# A nanobody against a streptococcal DUF306 protein

A methionine on a loop, beside a strand bearing leucine and valine, marks the site studied here on a DUF306 domain-containing protein from Streptococcus sp. All structures are computed models of the complex, and the binding outcomes are predictions drawn from them.

Target sequence: MASISVSQAIQPKFEQMAHVMLTTTFDEAYVYADGKRTDKIDGYRADFLVMTGDLAGLTFTAKFEKLPANVQQMQQYRMKFDAERTKVYVRQGQIGMSVWATELEPLAQSQK

Starting nanobody: EVQLVESGGGLVQAGGSLRLSCVASGIILENHLLAWYRQPPGNERDWVATIVGDLTVYADSVKGRFTVSRDNAKNTLYLQMNSLEPEDTATYYCWDHNNKIWGQGTLVTVSS

A model of the two together, with the target as the first chain:
């Protein structure tokens, strides 16, 4: 018997949406042991804004296992994620996402 | 103390216009991701518009009618609402994503 998580249910439409990178760089995410930060990095995080689709206006943090190359603030991207590691939640009546991203592909952006 | 205070709500006839303001104190809004949300009576809070840098994005239901803007000298976020419809009736909230803070809301009522 199989069930579909909320992350699996939204994955096809989320991956078709345009996302803009809000931060200039990635923050390192460190592994914690016994309540203390270790020197081991388990990912790299940046903030994004959904630009298109039913989730437009959603801001979220995406975490990548390896540091993405050639990224730019305010650049638009398509993004794929790992549905098993990505969490969708409700906070104060608003949908939120903690995204574990697997791909980041630049999109052409408007010249202005 | 850090606050966002909305103002400019009130009663307006359908087809009319209204300008909302969100004034910040204790923080500087320049370069922040700022948004307007609205909560219709008896419903959940819905996203309306976001501004970050020169980028704006709008919910489909308000595109072409609403304009979000920012005046950095006055530390104020604005929402210009034109061609108002009864379905725009809601309490409107501003949101500063960088500080994770909501305003207290201003009520807009659009009558037929």
């Amino acid at each position: 018997m199989a069930s579909i998580s909320v992350s699996q249910a939204i994955q096809p439409k989320f991956e078709q949406m345009a996302h803009v990178m809000l931060t200039t760089t990635f923050d390192e995410a460190y592994v914690y042991a016994d309540g203390k930060r270790t020197d081991k990095i388990d990912g790299y995080r940046a903030d994004f804004l959904v630009m298109t689709g039913d989730l437009a206006g959603l801001t979220f943090t995406a975490k990548f296992e390896k540091l993405p190359a050639n990224v730019q603030q305010m650049q638009q991207y398509r993004m794929k994620f790992d549905a098993e590691r990505t969490k969708v939640y409700v906070r104060q009546g608003q949908i939120g996402m903690s995204v574990w991203a697997t791909e980041l592909e630049p999109l052409a952006q408007s010249q202005k | 103390e850090v606050q966002l205070v909305e103002s400019g709500g009130g009663l307006v006839q359908a087809g009319g216009s209204l300008r909302l303001s969100c004034v910040a104190s204790g923080i500087i809004l320049e370069n922040h991701l700022l948004a307007w949300y609205r909560q219709p009576p008896g419903n959940e809070r819905d996203w309306v518009a976001t501004i970050v840098g020169d980028l704006t994005v709008y919910a489909d239901s308000v595109k072409g009618r609403f304009t979000v803007s920012r005046d950095n000298a006055k530390n104020t976020l604005y929402l210009q609402m034109n061609s108002l419809e009864p379905e725009d009736t809601a309490t409107y909230y501003c949101w500063d994503h960088n500080n994770k803070i909501w305003g207290q809301g201003t009520l807009v009522t659009v009558s037929s």

Numbering is sequential along each chain, not an antibody scheme, and every replacement is in the binder. Initially, CDR2 lies against the target's V20, L22, L49, M51 and M74, framework W47 covers the target's A56 and G57, and CDR1 and CDR3 meet at the target's T59.

## CDR2 and the hydrophobic patch

Trial 1 combines T50->I and L55->I. T50 packs against the target's L49, and L55 against its V20, M51 and M74. The pair is predicted to make binding much weaker. No reliable pose emerges, but since both new residues are hydrophobic, shape may matter more than oiliness.

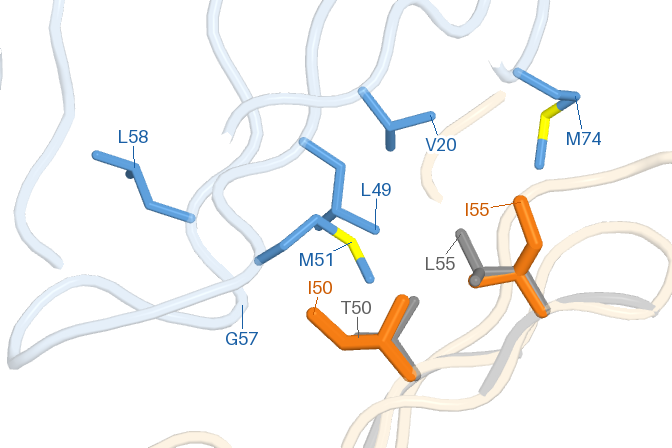
T50->I and L55->I overlaid on the earlier pose near target L49, M51 and M74, with old side chains gray, new ones orange and target residues blue. Dashes in these pictures mark polar contacts in a single prediction; the text goes by what most predictions agree on, which may be fewer bonds.

Trial 2 alters the same contacts with T50->H and L55->V. In this variant, predicted recognition of the target is far poorer. Placement is again uncertain; a bulky ring at 50 or a shortened side chain at 55 could be responsible.

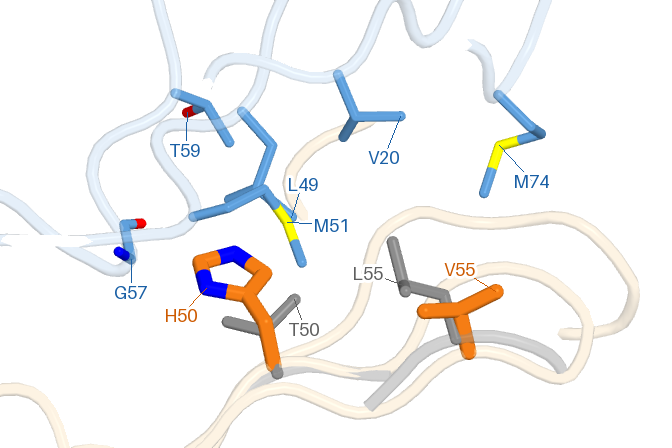
T50->H and L55->V overlaid on the earlier pose near target V20, L49 and M51.

Trial 3 pairs T50->V, beside the target's L49, with V52->M, where valine touches the target's L22. The modeled binder greatly underperforms the starting design and finds no dependable pose. Valine resembles threonine in shape, so the lost hydroxyl or the longer methionine may be at fault.

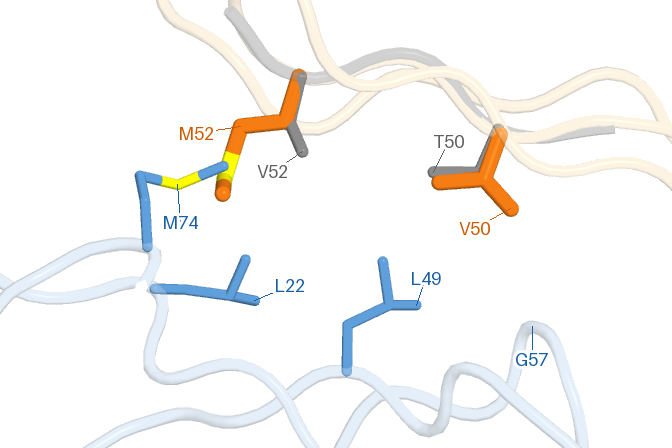
T50->V and V52->M overlaid on the earlier pose near target L22 and L49.

Trial 4 makes L55->R and H97->E. L55 contacts the target's V20, M51 and M74, while H97 packs against and hydrogen-bonds to its T59. The binder is now expected to grip more tightly, and this becomes the best design so far. The pose shifts: R55 lies along the target's Q73 and M74, E97 only grazes T59, and the binder's W47 gains the target's L49. The new seating may outweigh the lost hydrogen bond.

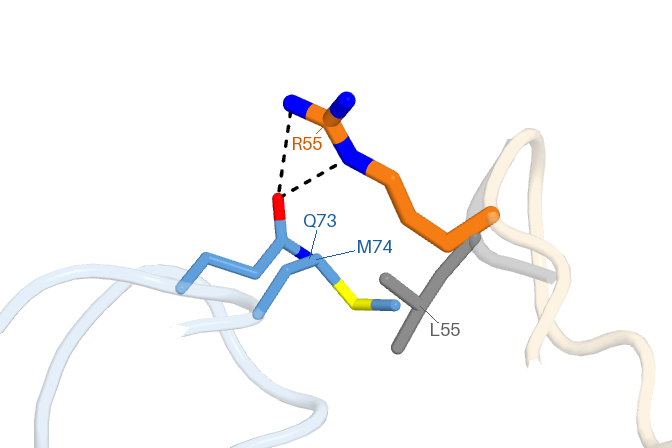
L55->R beside target Q73 and M74, with the old binder overlaid on the new pose.

Trial 5 introduces T50->R and V57->I, at residues resting on the target's L49 and M51, respectively. Predicted affinity is sharply reduced. The pose is unresolved, though both replacements add bulk, and arginine brings charge to a nonpolar surface.

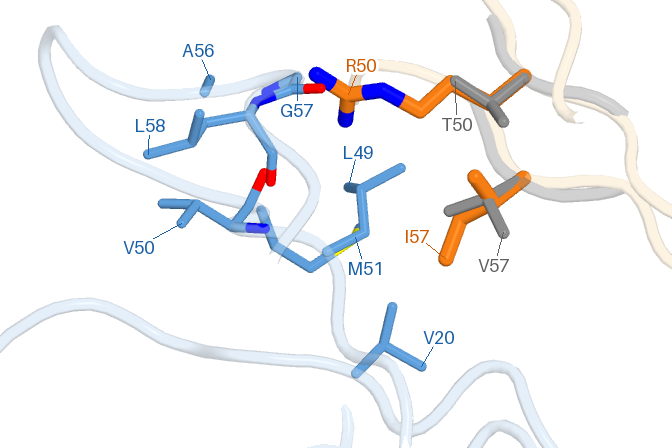
T50->R and V57->I overlaid on the earlier pose near target L49 and M51.

Trial 6 tests T56->A and Y58->E, at residues that only brush the target's M74 and M51. The model suggests that affinity stays about where it was, and the trial 4 design is retained. The new contacts are equally faint, which probably explains the tolerance.

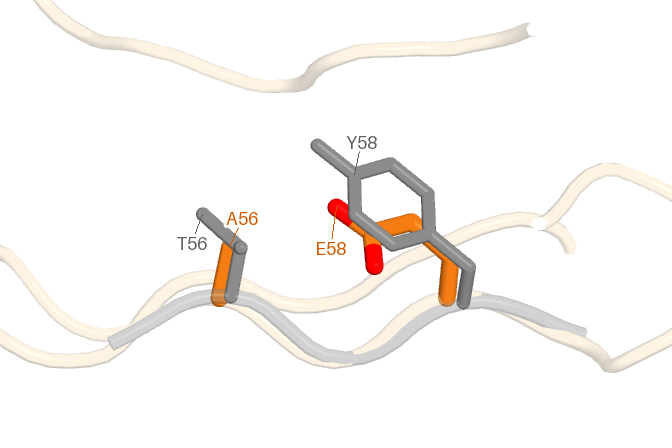
T56->A and Y58->E, with no target residue near enough to be drawn.

Trial 7 joins R55->Y, beside the target's Q73 and M74, with V57->A, over its M51. These are predicted to make binding much weaker. No trustworthy pose results; alanine may leave M51 poorly covered, or the rigid ring may fit badly.

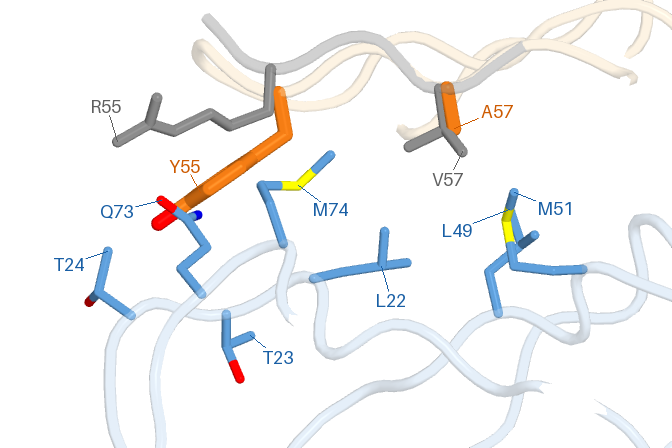
R55->Y and V57->A overlaid on the earlier pose near target M51, Q73 and M74.

## The L22 loop and the polar edge at D47 and T59

Trial 8 makes V52->Y and E97->R. V52 packs against the target's L22, and E97 scarcely reaches its T59. Predicted recognition is better, and both replacements are carried forward. Y52 only skims the target's L22 and T23, but R97 hydrogen-bonds to T59, and the binder's R55 now bonds to the target's Q73 backbone. These bonds may help, as may removing a negative charge near the target's D47.

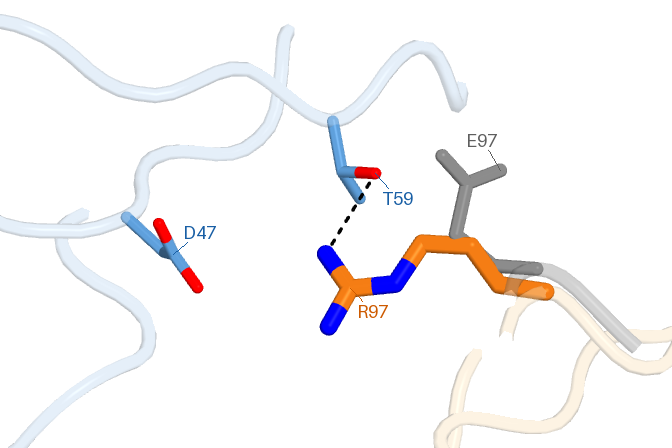
E97->R with target D47 and T59.

Trial 9 applies R55->F and R97->S to the residues hydrogen-bonded to the target's Q73 backbone and T59. In the model, the binder underperforms the best design so far. F55 packs against the target's L22, Q73 and M74, while S97 hardly reaches T59. Here the added packing apparently fails to repay both lost bonds.

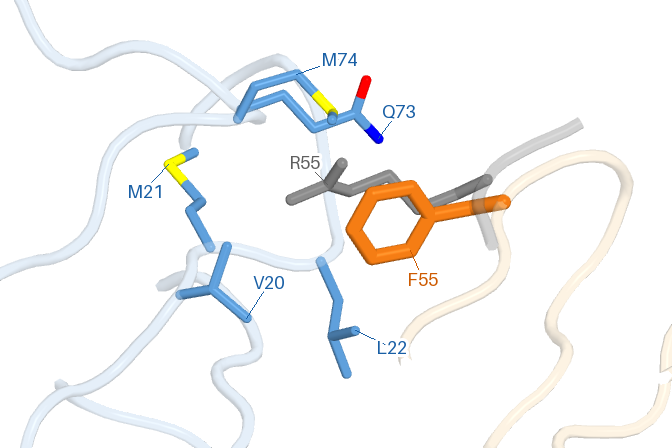
R55->F among target L22, Q73 and M74.

Trial 10 combines L33->P, Y52->R and R55->N. L33 rests on the target's T59, Y52 skims its L22 and T23, and R55 bonds to its Q73 backbone. The expected grip is much looser. R52 packs against the target's L22 and forms a salt bridge with its D47, and N55 bonds to the L22 backbone, but P33 makes no lasting contact. The binder's K100 also meets the target's R91, so repulsion or a proline-distorted CDR1 may outweigh the gains.

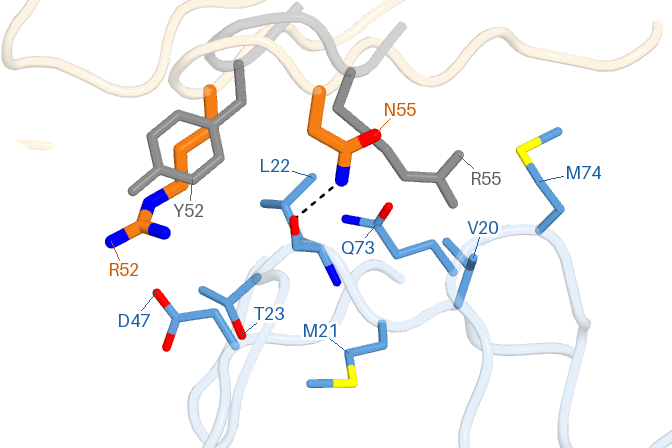
Y52->R and R55->N with target L22, D47 and Q73.

Trial 11 tests L33->Q, against the target's T59, and Y52->M, at the edge of its L22 and T23. Predicted affinity is reduced. Yet Q33 hydrogen-bonds to the target's D47 and T59, M52 packs against L22 and T23, and the binder's R97 adds packing on T59. The contacts do not explain the decline.

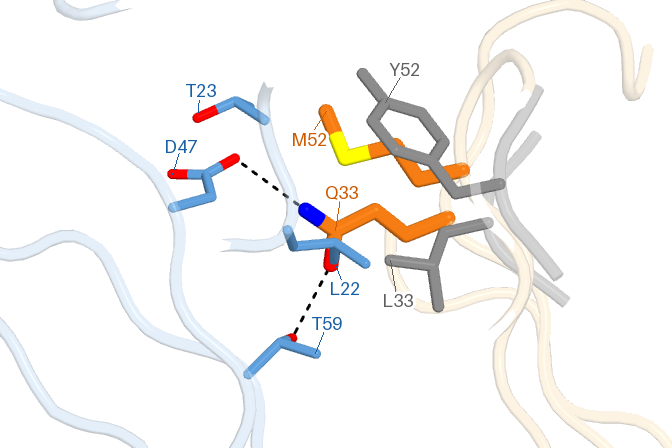
L33->Q and Y52->M with target L22, T23, D47 and T59.

Trial 12 makes Y52->F, V57->T and Y58->K. Y52 skims the target's L22 loop, V57 packs against its M51, and Y58 brushes that methionine. The model suggests far lower affinity. It gives no reliable pose, but threonine could be too polar for M51, or the tyrosine hydroxyl at 52 could be missed.

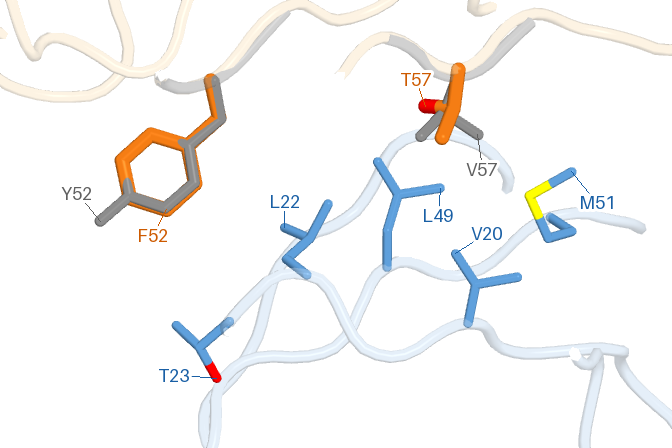
Y52->F and V57->T overlaid on the earlier pose near target L22, T23 and M51.

Trial 13 brings together L33->N, R55->L and R97->N. L33 packs against the target's T59, R97 hydrogen-bonds to it, and R55 bonds to the target's Q73 backbone. The replacements are predicted to make binding stronger, and all three are carried forward. N33 has no steady contact and N97 only grazes T59, while the restored L55 covers the target's L22, Q73 and M74. The binder's Y52 settles onto the target's L22 and T23, and its Y37 bonds to the target's Q94. Better seating overall seems likely, though no single replacement can be credited.

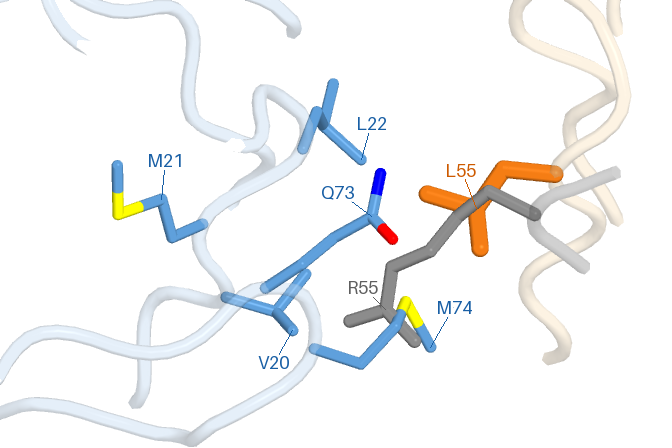
R55->L among target L22, Q73 and M74.

## CDR2 and the contacts around Q92

Trial 14 makes Y52->L, L55->P and V57->T. Y52 packs against the target's L22, T23 and D47 and hydrogen-bonds to D47; L55 covers the target's L22, Q73 and M74, and V57 its M51 and M74. Predicted recognition is far poorer. The pose is uncertain, but leucine cannot keep the hydrogen bond, and proline may distort CDR2.

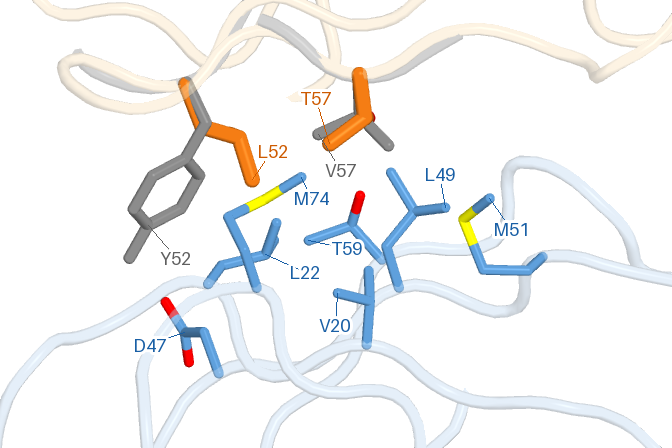
Y52->L and V57->T overlaid on the earlier pose near target L22, D47 and M51.

Trial 15 pairs T50->A, over the target's L49, with V57->Y, over its M51 and M74. The modeled binder greatly underperforms the best design so far. A50 loses steady contact, and Y57 reaches the target's V20, L22 and L49 instead. The ring may wedge the surfaces apart, since the binder's Y52, L55 and W95 lose packing on the target's D47, L22 and Q92, respectively.

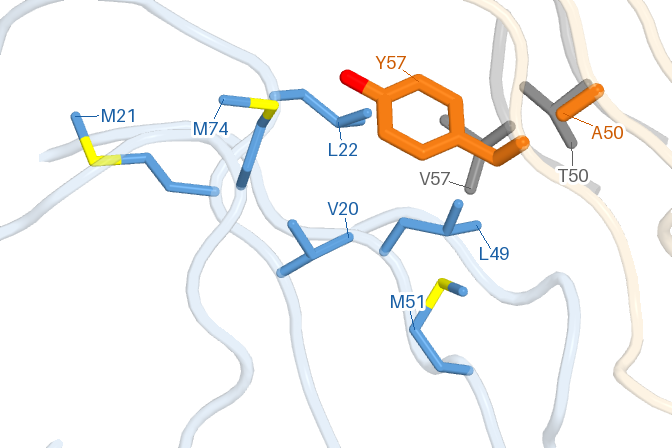
T50->A and V57->Y with target V20, L22, L49 and M51.

Trial 16 tests Y52->V and D54->G. Y52 spans the target's L22, T23 and D47, whereas D54 has no stable contact. The binder is expected to grip more loosely. V52 barely reaches L22, G54 stays clear, and the binder's W95 leaves the target's Q92, although N33 gains a bond to the target's T59. Losing the tyrosine's reach is a plausible cause, as is a more flexible loop.

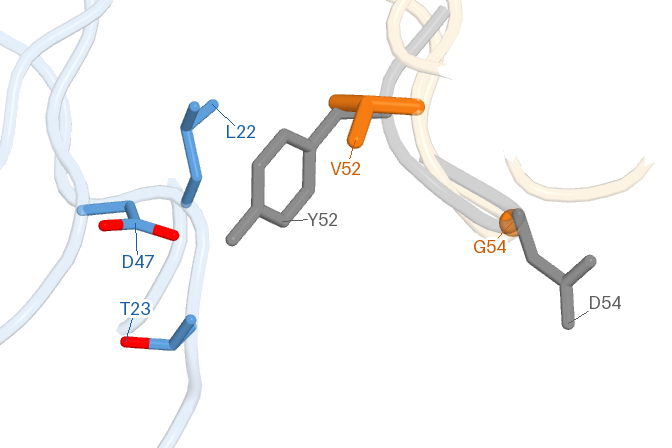
Y52->V and D54->G with target L22, T23 and D47.

Trial 17 combines Y52->K, L55->Y and T56->S. Y52 spans the target's L22, T23 and D47, L55 covers its L22, Q73 and M74, and T56 brushes M74. Predicted affinity is sharply reduced. Y55 keeps the packing and bonds to the Q73 backbone, but K52 only grazes T23 and S56 loses touch. The binder's Y37 also loses its bond to the target's Q94, and W95 and W102 lose contacts with its Q92, suggesting that changes in CDR2 unsettle the far side of the interface.

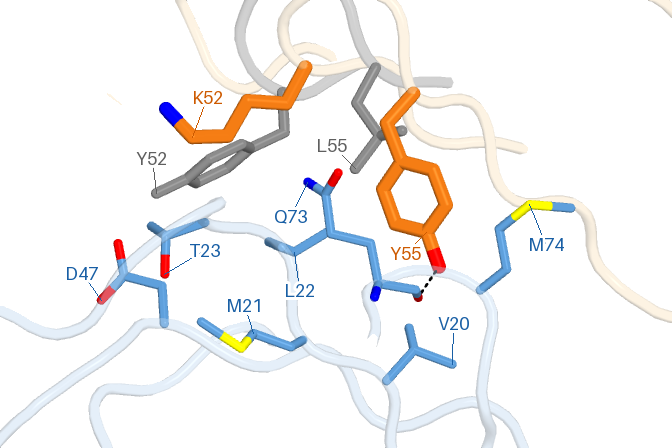
Y52->K and L55->Y with target L22, T23, D47 and Q73.

## What the target asks of a binder

The trial 13 design is the best overall, with a confidently modeled interface and far better predicted binding than the start. Its net replacements are L33->N, V52->Y and H97->N.

Final nanobody: EVQLVESGGGLVQAGGSLRLSCVASGIILENHNLAWYRQPPGNERDWVATIYGDLTVYADSVKGRFTVSRDNAKNTLYLQMNSLEPEDTATYYCWDNNNKIWGQGTLVTVSS

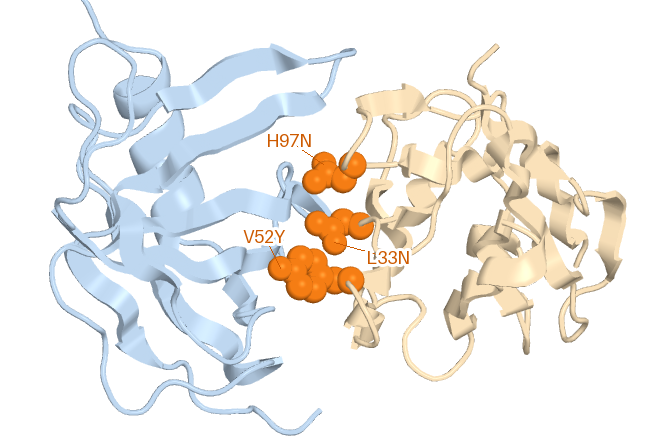
The final complex, with the target pale blue, the binder pale orange and side chains that differ from the start as orange spheres.

The predictions favor a closely fitted CDR2: small T50 on the target's L49, compact, nonpolar V57 on its M51 and M74, and leucine at 55 across its L22, Q73 and M74, where arginine is also workable. At 52 they favor tyrosine, whose ring covers the target's L22 and T23 while it hydrogen-bonds to D47.

Aromatic residues outside CDR2 complete the interface. The binder's W47 covers the target's L49, M51, A56 and G57; Y37 bonds to the target's G57 backbone and Q94; and W95 and W102 engage its Q92 and Q94. Asparagine suffices at binder positions 33 and 97, and 56 and 58 appear tolerant.

The predictions argue against altering 50 or 57, as every variant doing so fares far worse, although no replacement is tested alone. They also discourage proline in the contacting loops, positive charge near the target's R91, and new polar contacts gained at the expense of the surrounding fit.